Tuning a minibinder against an Rrf2 family transcriptional regulator

The target, an Rrf2 family regulator from Ferruginibacter sp.: MISKACQYAIRAVIFLASKADDKIKLNVKQIAKEIDAPEAFTAKTLQLLNKHKIITSLKGPYGGFFIEDYQMDTPIIDIVNAIDGLQIFTACGLGLKQCFAAHPCAFHDIYTVLRNSLQKAFEKTTIRKLAKKIENGTHFLSGIQTKKK

The starting minibinder, 93 residues long: DEERLRKFENALERVLEFYKEKFEKLGYKYFGAPNRKKKDDKLSADLFFKKGKDSFWVDIEVDMKTNKAKVDFKSENDKLLWSEELDLKEFLQ

Predicted complex (target, then binder):
Amino acid sequence: MISKACQYAIRAVIFLASKADDKIKLNVKQIAKEIDAPEAFTAKTLQLLNKHKIITSLKGPYGGFFIEDYQMDTPIIDIVNAIDGLQIFTACGLGLKQCFAAHPCAFHDIYTVLRNSLQKAFEKTTIRKLAKKIENGTHFLSGIQTKKK
Amino acid sequence: DEERLRKFENALERVLEFYKEKFEKLGYKYFGAPNRKKKDDKLSADLFFKKGKDSFWVDIEVDMKTNKAKVDFKSENDKLLWSEELDLKEFLQ
């Protein structure tokens, strides 16, 4: 499973991507509020994403974090790599299940197939694809979100 | 080698889980461990916890040469609050 930190990172990236067509740049406070995470944690996450060039930052009064059009075609697996690395997709690299080596049966083979399928899904899914789903959900959720204030 | 690296990666995950459980039992919310790094013979990760106004980082650095982990507790502003060392003996296979 992808880590909790990676889940927050993906949500931050998708939020930024949903604003890309409008050329909106967002600061840490705005992003932290949207993903429901502390500002210090969010700042570190955004720094890592920027370091790996998944998102872009610009200094100054009109600056902030944003996603450029070429970055929209980044596969989700690159976010996972930036935050967690790809160890979660190696063989028994899910060391949390060390007993799998002791039980080399059809269940172990099935688990390997499922893990590889997850990896392929993350390789094929782009930020752009998920951002379109957020825009559709944001269209519905915009009314709901304004009521939550 | 690759097998040795994997053993220490697993040890780091077990140390992370140890601190996650420790602070969750004390009522802290765990937000994850971003900033995973491998550099030379060291593996590191930084955990973030928050309970009300109290928030802090737990910065773990596993040293594969010494079989020890340095654990720094830092404020959300990166100010060192406390430091300790772990023997990885119980966290290695």
């Amino acid at each position: 499973m992808i880590s909790k930190a990676c889940q927050y990172a993906i949500r931050a990236v998708i939020f930024l991507a949903s604003k890309a067509d409008d050329k909106i740049k967002l600061n840490v406070k705005q992003i932290a509020k949207e993903i429901d995470a502390p500002e210090a944690f969010t700042a570190k996450t955004l720094q890592l994403l920027n370091k790996h060039k998944i998102i872009t930052s610009l200094k100054g009064p009109y600056g902030g974090f944003f996603i450029e059009d070429y970055q929209m075609d980044t596969p989700i697996i690159d976010i996972v790599n930036a935050i967690d690395g790809l160890q979660i997709f190696t063989a028994c690299g899910l060391g949390l299940k060390q007993c799998f080596a002791a039980h080399p049966c059809a269940f172990h083979d099935i688990y390997t197939v499922l893990r590889n399928s997850l990896q392929k899904a993350f390789e094929k899914t782009t930020i752009r694809k998920l951002a379109k789903k957020i825009e559709n959900g944001t269209h519905f959720l915009s009314g709901i979100q304004t009521k939550k204030k | 080698d690759e097998e040795r690296l994997r053993k220490f990666e697993n040890a780091l995950e077990r140390v992370l889980e140890f601190y996650k459980e420790k602070f969750e039992k004390l009522g802290y919310k765990y937000f994850g461990a971003p900033n995973r790094k491998k550099k030379d013979d060291k593996l590191s990760a930084d955990l973030f916890f928050k309970k009300g106004k109290d928030s802090f980082w737990v910065d773990i650095e596993v040293d594969m040469k010494t079989n020890k982990a340095k654990v720094d507790f830092k404020s959300e502003n990166d100010k060192l609050l406390w430091s300790e060392e772990l023997d990885l003996k119980e966290f290695l296979q």

The site centres on the target's Phe41, along with Tyr8, Ala37, Pro38, Ala40, Lys44 and Leu48. The binder covers this largely nonpolar patch with Phe31, Pro34, Phe48, Lys50 and Trp57 from its strands, plus Asn35 and Glu76 from loops. Binder Arg36 rests against target Asp84, and the backbone of binder Tyr30 hydrogen-bonds to target Lys4. All structures and binding outcomes here are computed predictions, not measurements.

1. R36Q+D46N+F48L+Q93K sends computed binding far below that of the start. The variant cannot be placed reliably, so its contacts are unknown. Binder Phe48, on strand 3, had covered target Pro38, Ala40 and Phe41; losing its broad ring is a plausible cause, though the swaps cannot be separated.

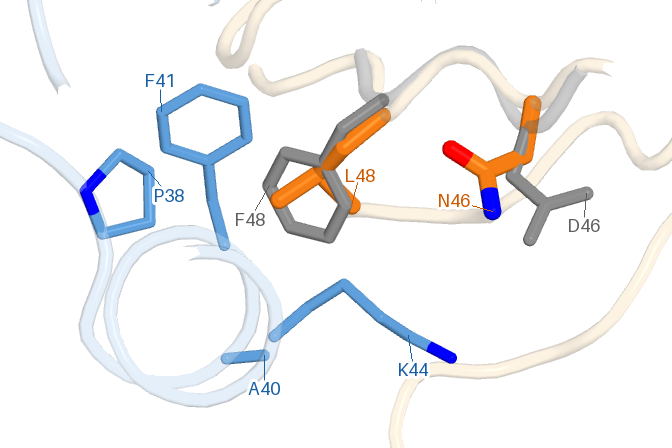
F48L and D46N overlaid on the earlier pose by target Pro38, Ala40, Phe41 and Lys44, with old side chains gray, new ones orange and target residues blue. Only one of the repeated predictions is pictured each time, with dashes for its possible hydrogen bonds; the description keeps to bonds found in a majority of the models.

2. E9H+F31Y has a positive predicted effect and becomes the running best. On strand 1, binder Tyr31 lies against target Tyr8, Ala37, Pro38 and Phe41 as phenylalanine did, keeping the ring and adding a hydroxyl. Binder helix position 9 only grazes target Gln87, before and after. These unchanged contacts leave the gain unexplained.

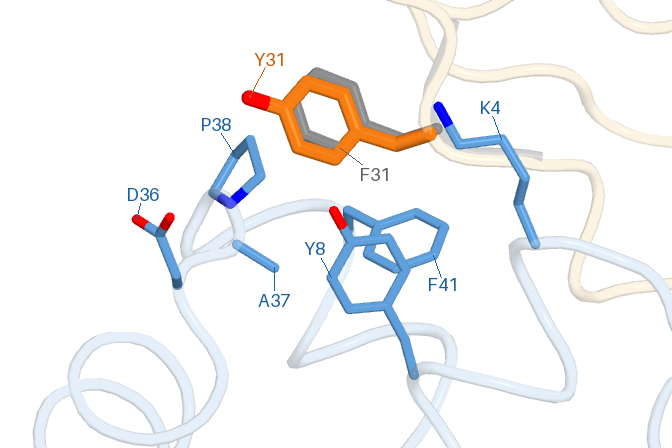
F31Y among target Tyr8, Ala37, Pro38 and Phe41.

3. With R14E+E76F+L92A, computed binding drops sharply, and no dependable pose emerges. Binder Glu76 had rested on target Ala40, where a bulky ring may fit poorly. Reversing the charge of binder Arg14 might have eased repulsion from target Lys97, but any such benefit does not rescue the combination.

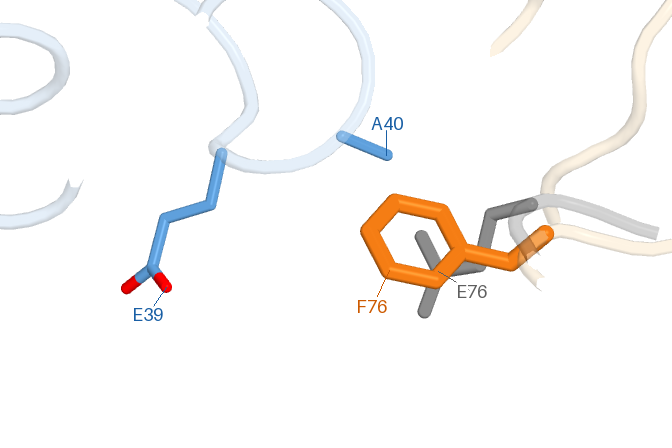
E76F overlaid on the earlier pose near target Glu39 and Ala40.

4. The predicted effect of E3K+Y31K+N35D+F48H is strongly negative. The model finds no convincing placement. Binder Tyr31 and Phe48 had both covered target Pro38 and Phe41, and binder Asn35 had touched target Leu48. Charged or polar replacements probably suit these surfaces badly, since they must shed water with little compensation.

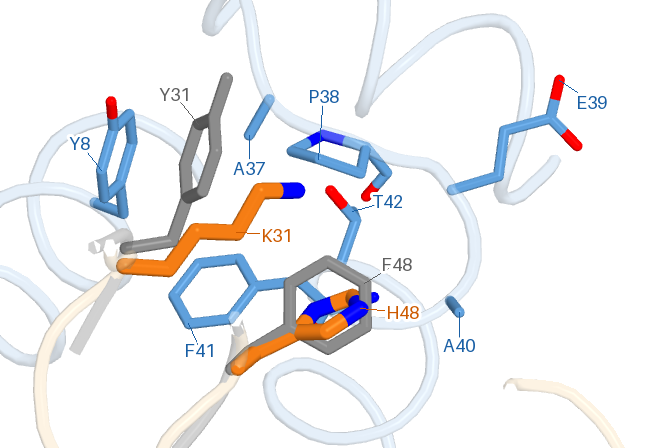
Y31K and F48H overlaid on the earlier pose by target Tyr8, Pro38, Ala40 and Phe41.

5. Computed binding goes up with K7M+N10V+P34V, the new running best. Binder Pro34 touched target Ala5 and Phe41; valine keeps Phe41 and reaches Leu48 instead of Ala5. Binder Arg36 also gains a salt bridge to target Asp84. Valine suits both a strand and a nonpolar patch, so it may contribute, but it arrives with two helix swaps that make little or no contact.

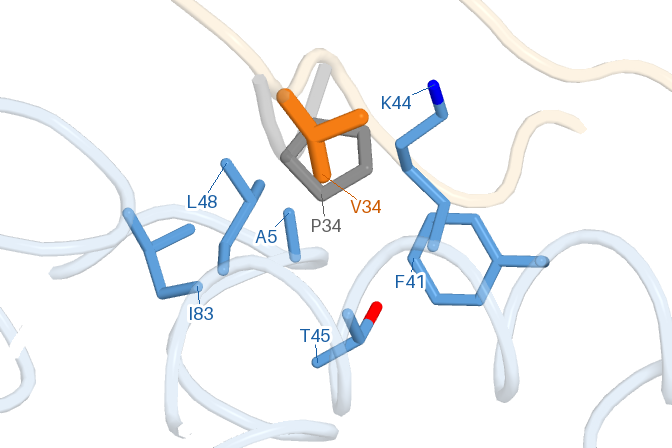
P34V beside target Ala5, Phe41 and Leu48.

6. A33G+N35V+W57P+Q93K lowers computed binding steeply and leaves the pose uncertain. Binder Trp57, on strand 4, had lain against target Phe41 and Lys44. Proline removes that large ring and a backbone hydrogen-bond donor, while glycine may loosen strand 1, so the sheet itself could suffer.

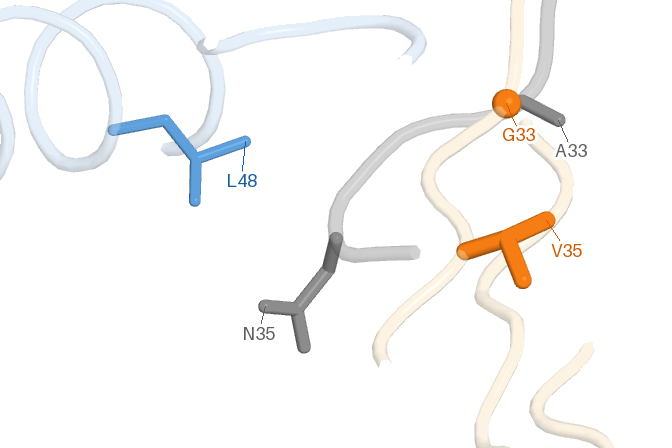
N35V and A33G overlaid on the earlier pose near target Leu48.

7. R6Q+S55G leaves computed binding about level and is not kept. Binder helix position 6 trades a glancing contact with target Phe100 for light touches on nearby target residues, including Leu96 and Lys97. Binder position 55 has no steady contact either way. Such fringe contacts seem to count for little.

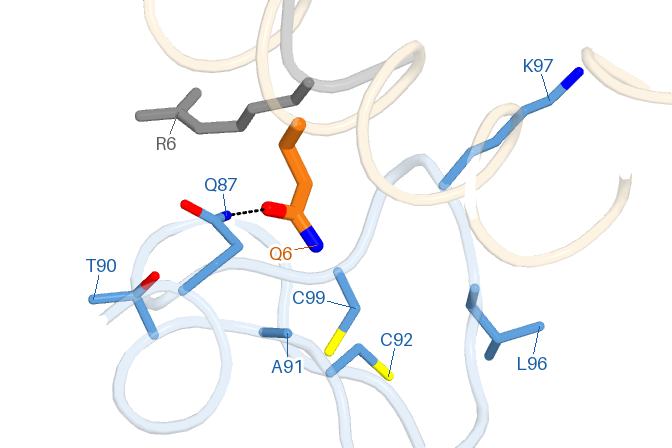
R6Q near target Ala91, Cys92, Leu96, Lys97 and Cys99.

8. For E3V+R6G, the predicted effect is roughly neutral, so the running best stands. In the binder's helix, Val3 settles against target Phe100, whereas glutamate only brushed target Gln98. Binder Gly6 grazes target Lys97. The new nonpolar contact may be worth little, or glycine's tendency to weaken helices may offset it.

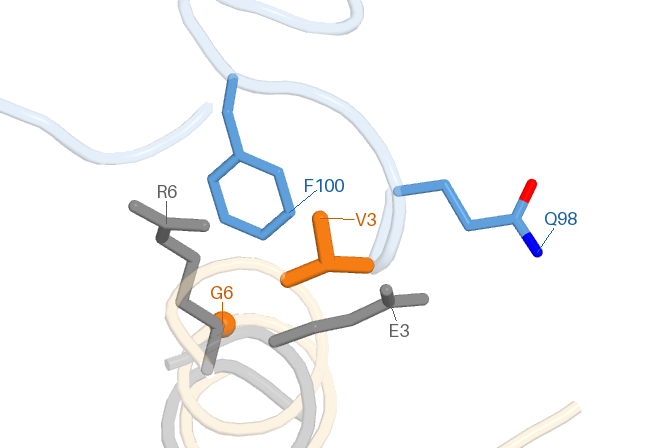
E3V and R6G near target Gln98 and Phe100.

9. A33H+F48Y+L92Q has a large negative predicted effect. The swapped positions keep their partners, with binder His33 also brushing target Ser3. Elsewhere, binder Tyr31 loses target Ala37, and binder Arg36 exchanges its salt bridge to target Asp84 for contacts with target Ile83 and Gln87. Extra bulk at binder position 33 or 48 may be nudging the sheet out of place.

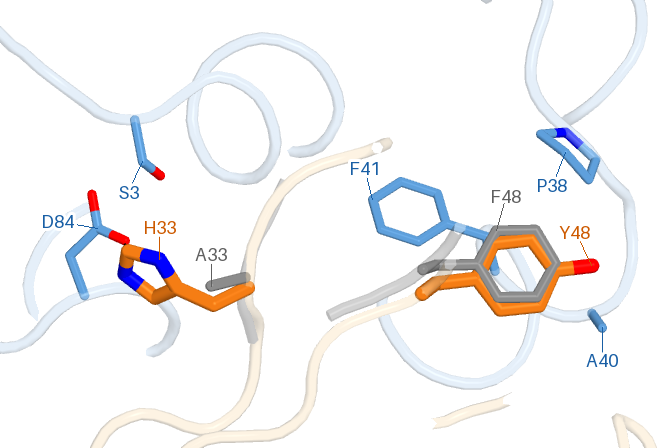
F48Y and A33H with target Ser3, Pro38, Ala40, Phe41 and Asp84.

10. Under A33W+V34E+E76I+L92E, computed binding goes far down, with no trustworthy pose. Glutamate puts a charge where binder Val34 met target Phe41 and Leu48. Tryptophan needs much more room than binder Ala33, which sat close to target Ala5, Ile83 and Asp84. Either could hurt, as could the loop swaps.

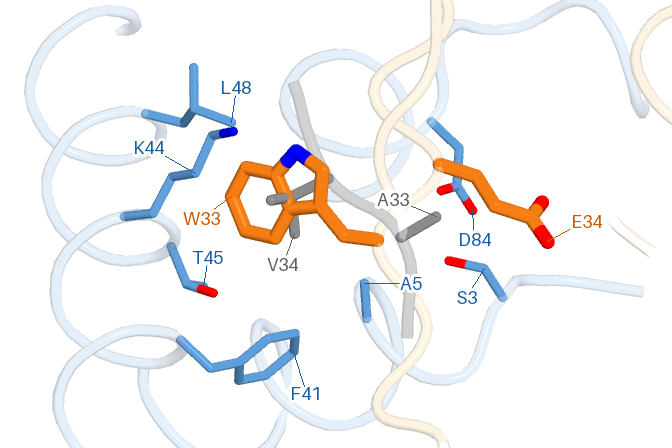
A33W and V34E by target Ala5, Phe41, Leu48 and Asp84.

11. R36K+K50D+E76R+Q93D brings computed binding down. Binder Lys36 still touches target Asp84 but lacks the salt bridge, suggesting that arginine's reach and forked tip matter beyond charge. Binder Arg76 only skims target Ala40. Binder Asp50 retains target Pro38, and a new backbone hydrogen bond from binder Asp93 to target Lys97 apparently fails to compensate.

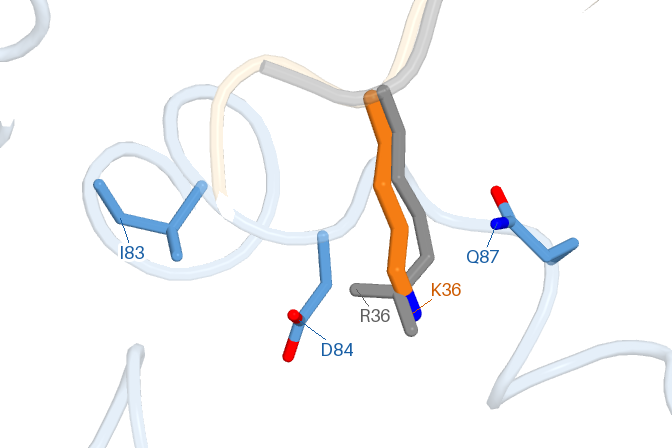
R36K beside target Ile83, Asp84 and Gln87.

12. The predicted effect of E2Q+E21N+D78E+W82K is positive, and this variant takes over as the running best. Binder Asp78, in a loop, had no steady contact; glutamate, one carbon longer, forms a salt bridge with target Lys44. That reach is a plausible explanation, though the other swaps, all out of steady contact, may also contribute.

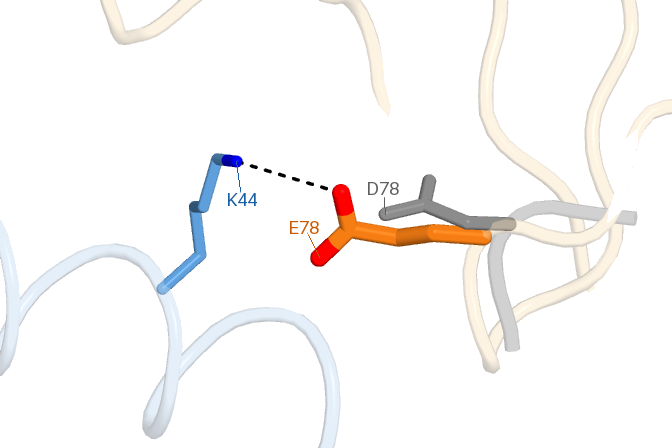
D78E and target Lys44.

13. With K50L+W57F, computed binding falls a long way. Binder Leu50 keeps target Pro38, but binder Phe57 touches only target Lys44, whereas tryptophan also reached target Phe41. Losing that central contact is the likelier cause. Gains elsewhere, including a salt bridge from binder Asp46 to target Lys44, do not make up the difference.

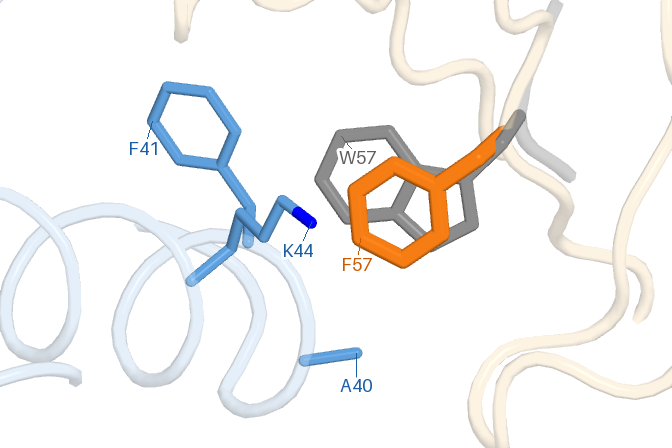
W57F by target Ala40, Phe41 and Lys44.

14. E3P+Y31L+A33L+F48E gives a strongly negative predicted effect, and its placement is unresolved. Binder positions 31 and 48 lose the rings that covered target Pro38 and Phe41, one in exchange for a charge, while binder position 33 grows. Poorer coverage and crowding are both possible reasons.

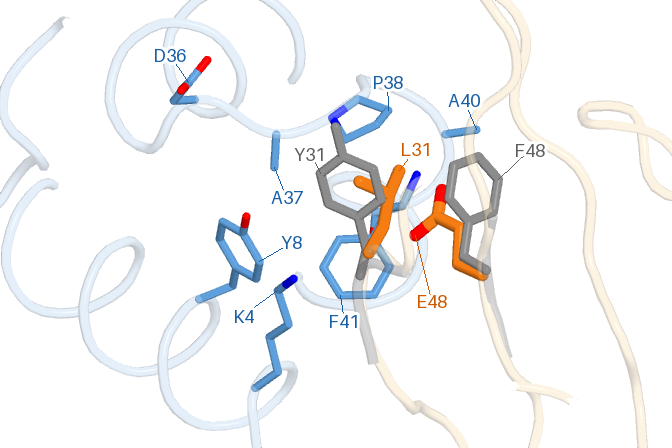
Y31L and F48E overlaid on the earlier pose by target Tyr8, Pro38, Ala40 and Phe41.

15. Computed binding hardly moves with F23Y+K39V+K50A, which is not carried forward. Binder Ala50, on strand 3, only grazes target Pro38, where lysine made fuller contact, and the other two positions stay off the interface. A long side chain at binder position 50 therefore appears dispensable.

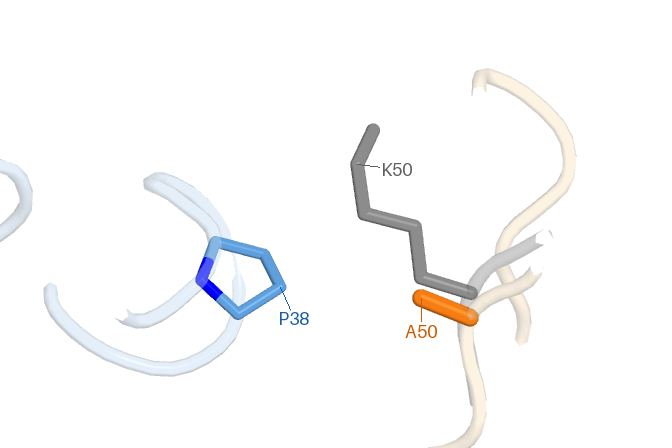
K50A next to target Pro38.

The overall best is variant 12, which accumulates E9H+F31Y, K7M+N10V+P34V and E2Q+E21N+D78E+W82K. Its predicted binding is far better than that of the start, and its interface is modelled with confidence.

Its sequence: DQERLRMFHVALERVLEFYKNKFEKLGYKYYGAVNRKKKDDKLSADLFFKKGKDSFWVDIEVDMKTNKAKVDFKSENEKLLKSEELDLKEFLQ

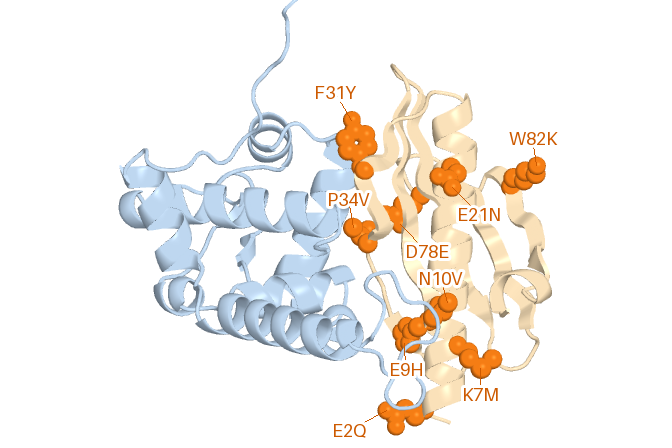
The final complex, with the target pale blue, the binder pale orange and side chains that differ from the start as orange spheres.

For this target, the predictions favor a binder sheet that surrounds target Phe41 with aromatic and nonpolar side chains. In the binder, that means Tyr31 and Phe48, which also cover target Pro38, the large ring of Trp57, and Val34 reaching target Leu48. At the rim, they favor long, complementary charges: binder Arg36 for target Asp84 and binder Glu78 for target Lys44. The binder's Tyr30 backbone, Asn35 and Glu76 supply supporting contacts, while its position 50 tolerates alanine and added contacts from its helix tip bring no clear gain.

The predictions disfavor variants that remove or shrink the binder's central rings, put charges at its positions 31, 34 or 48, enlarge Ala33, or place proline in strand 4. Because every variant combines swaps, these preferences for individual positions remain inferences.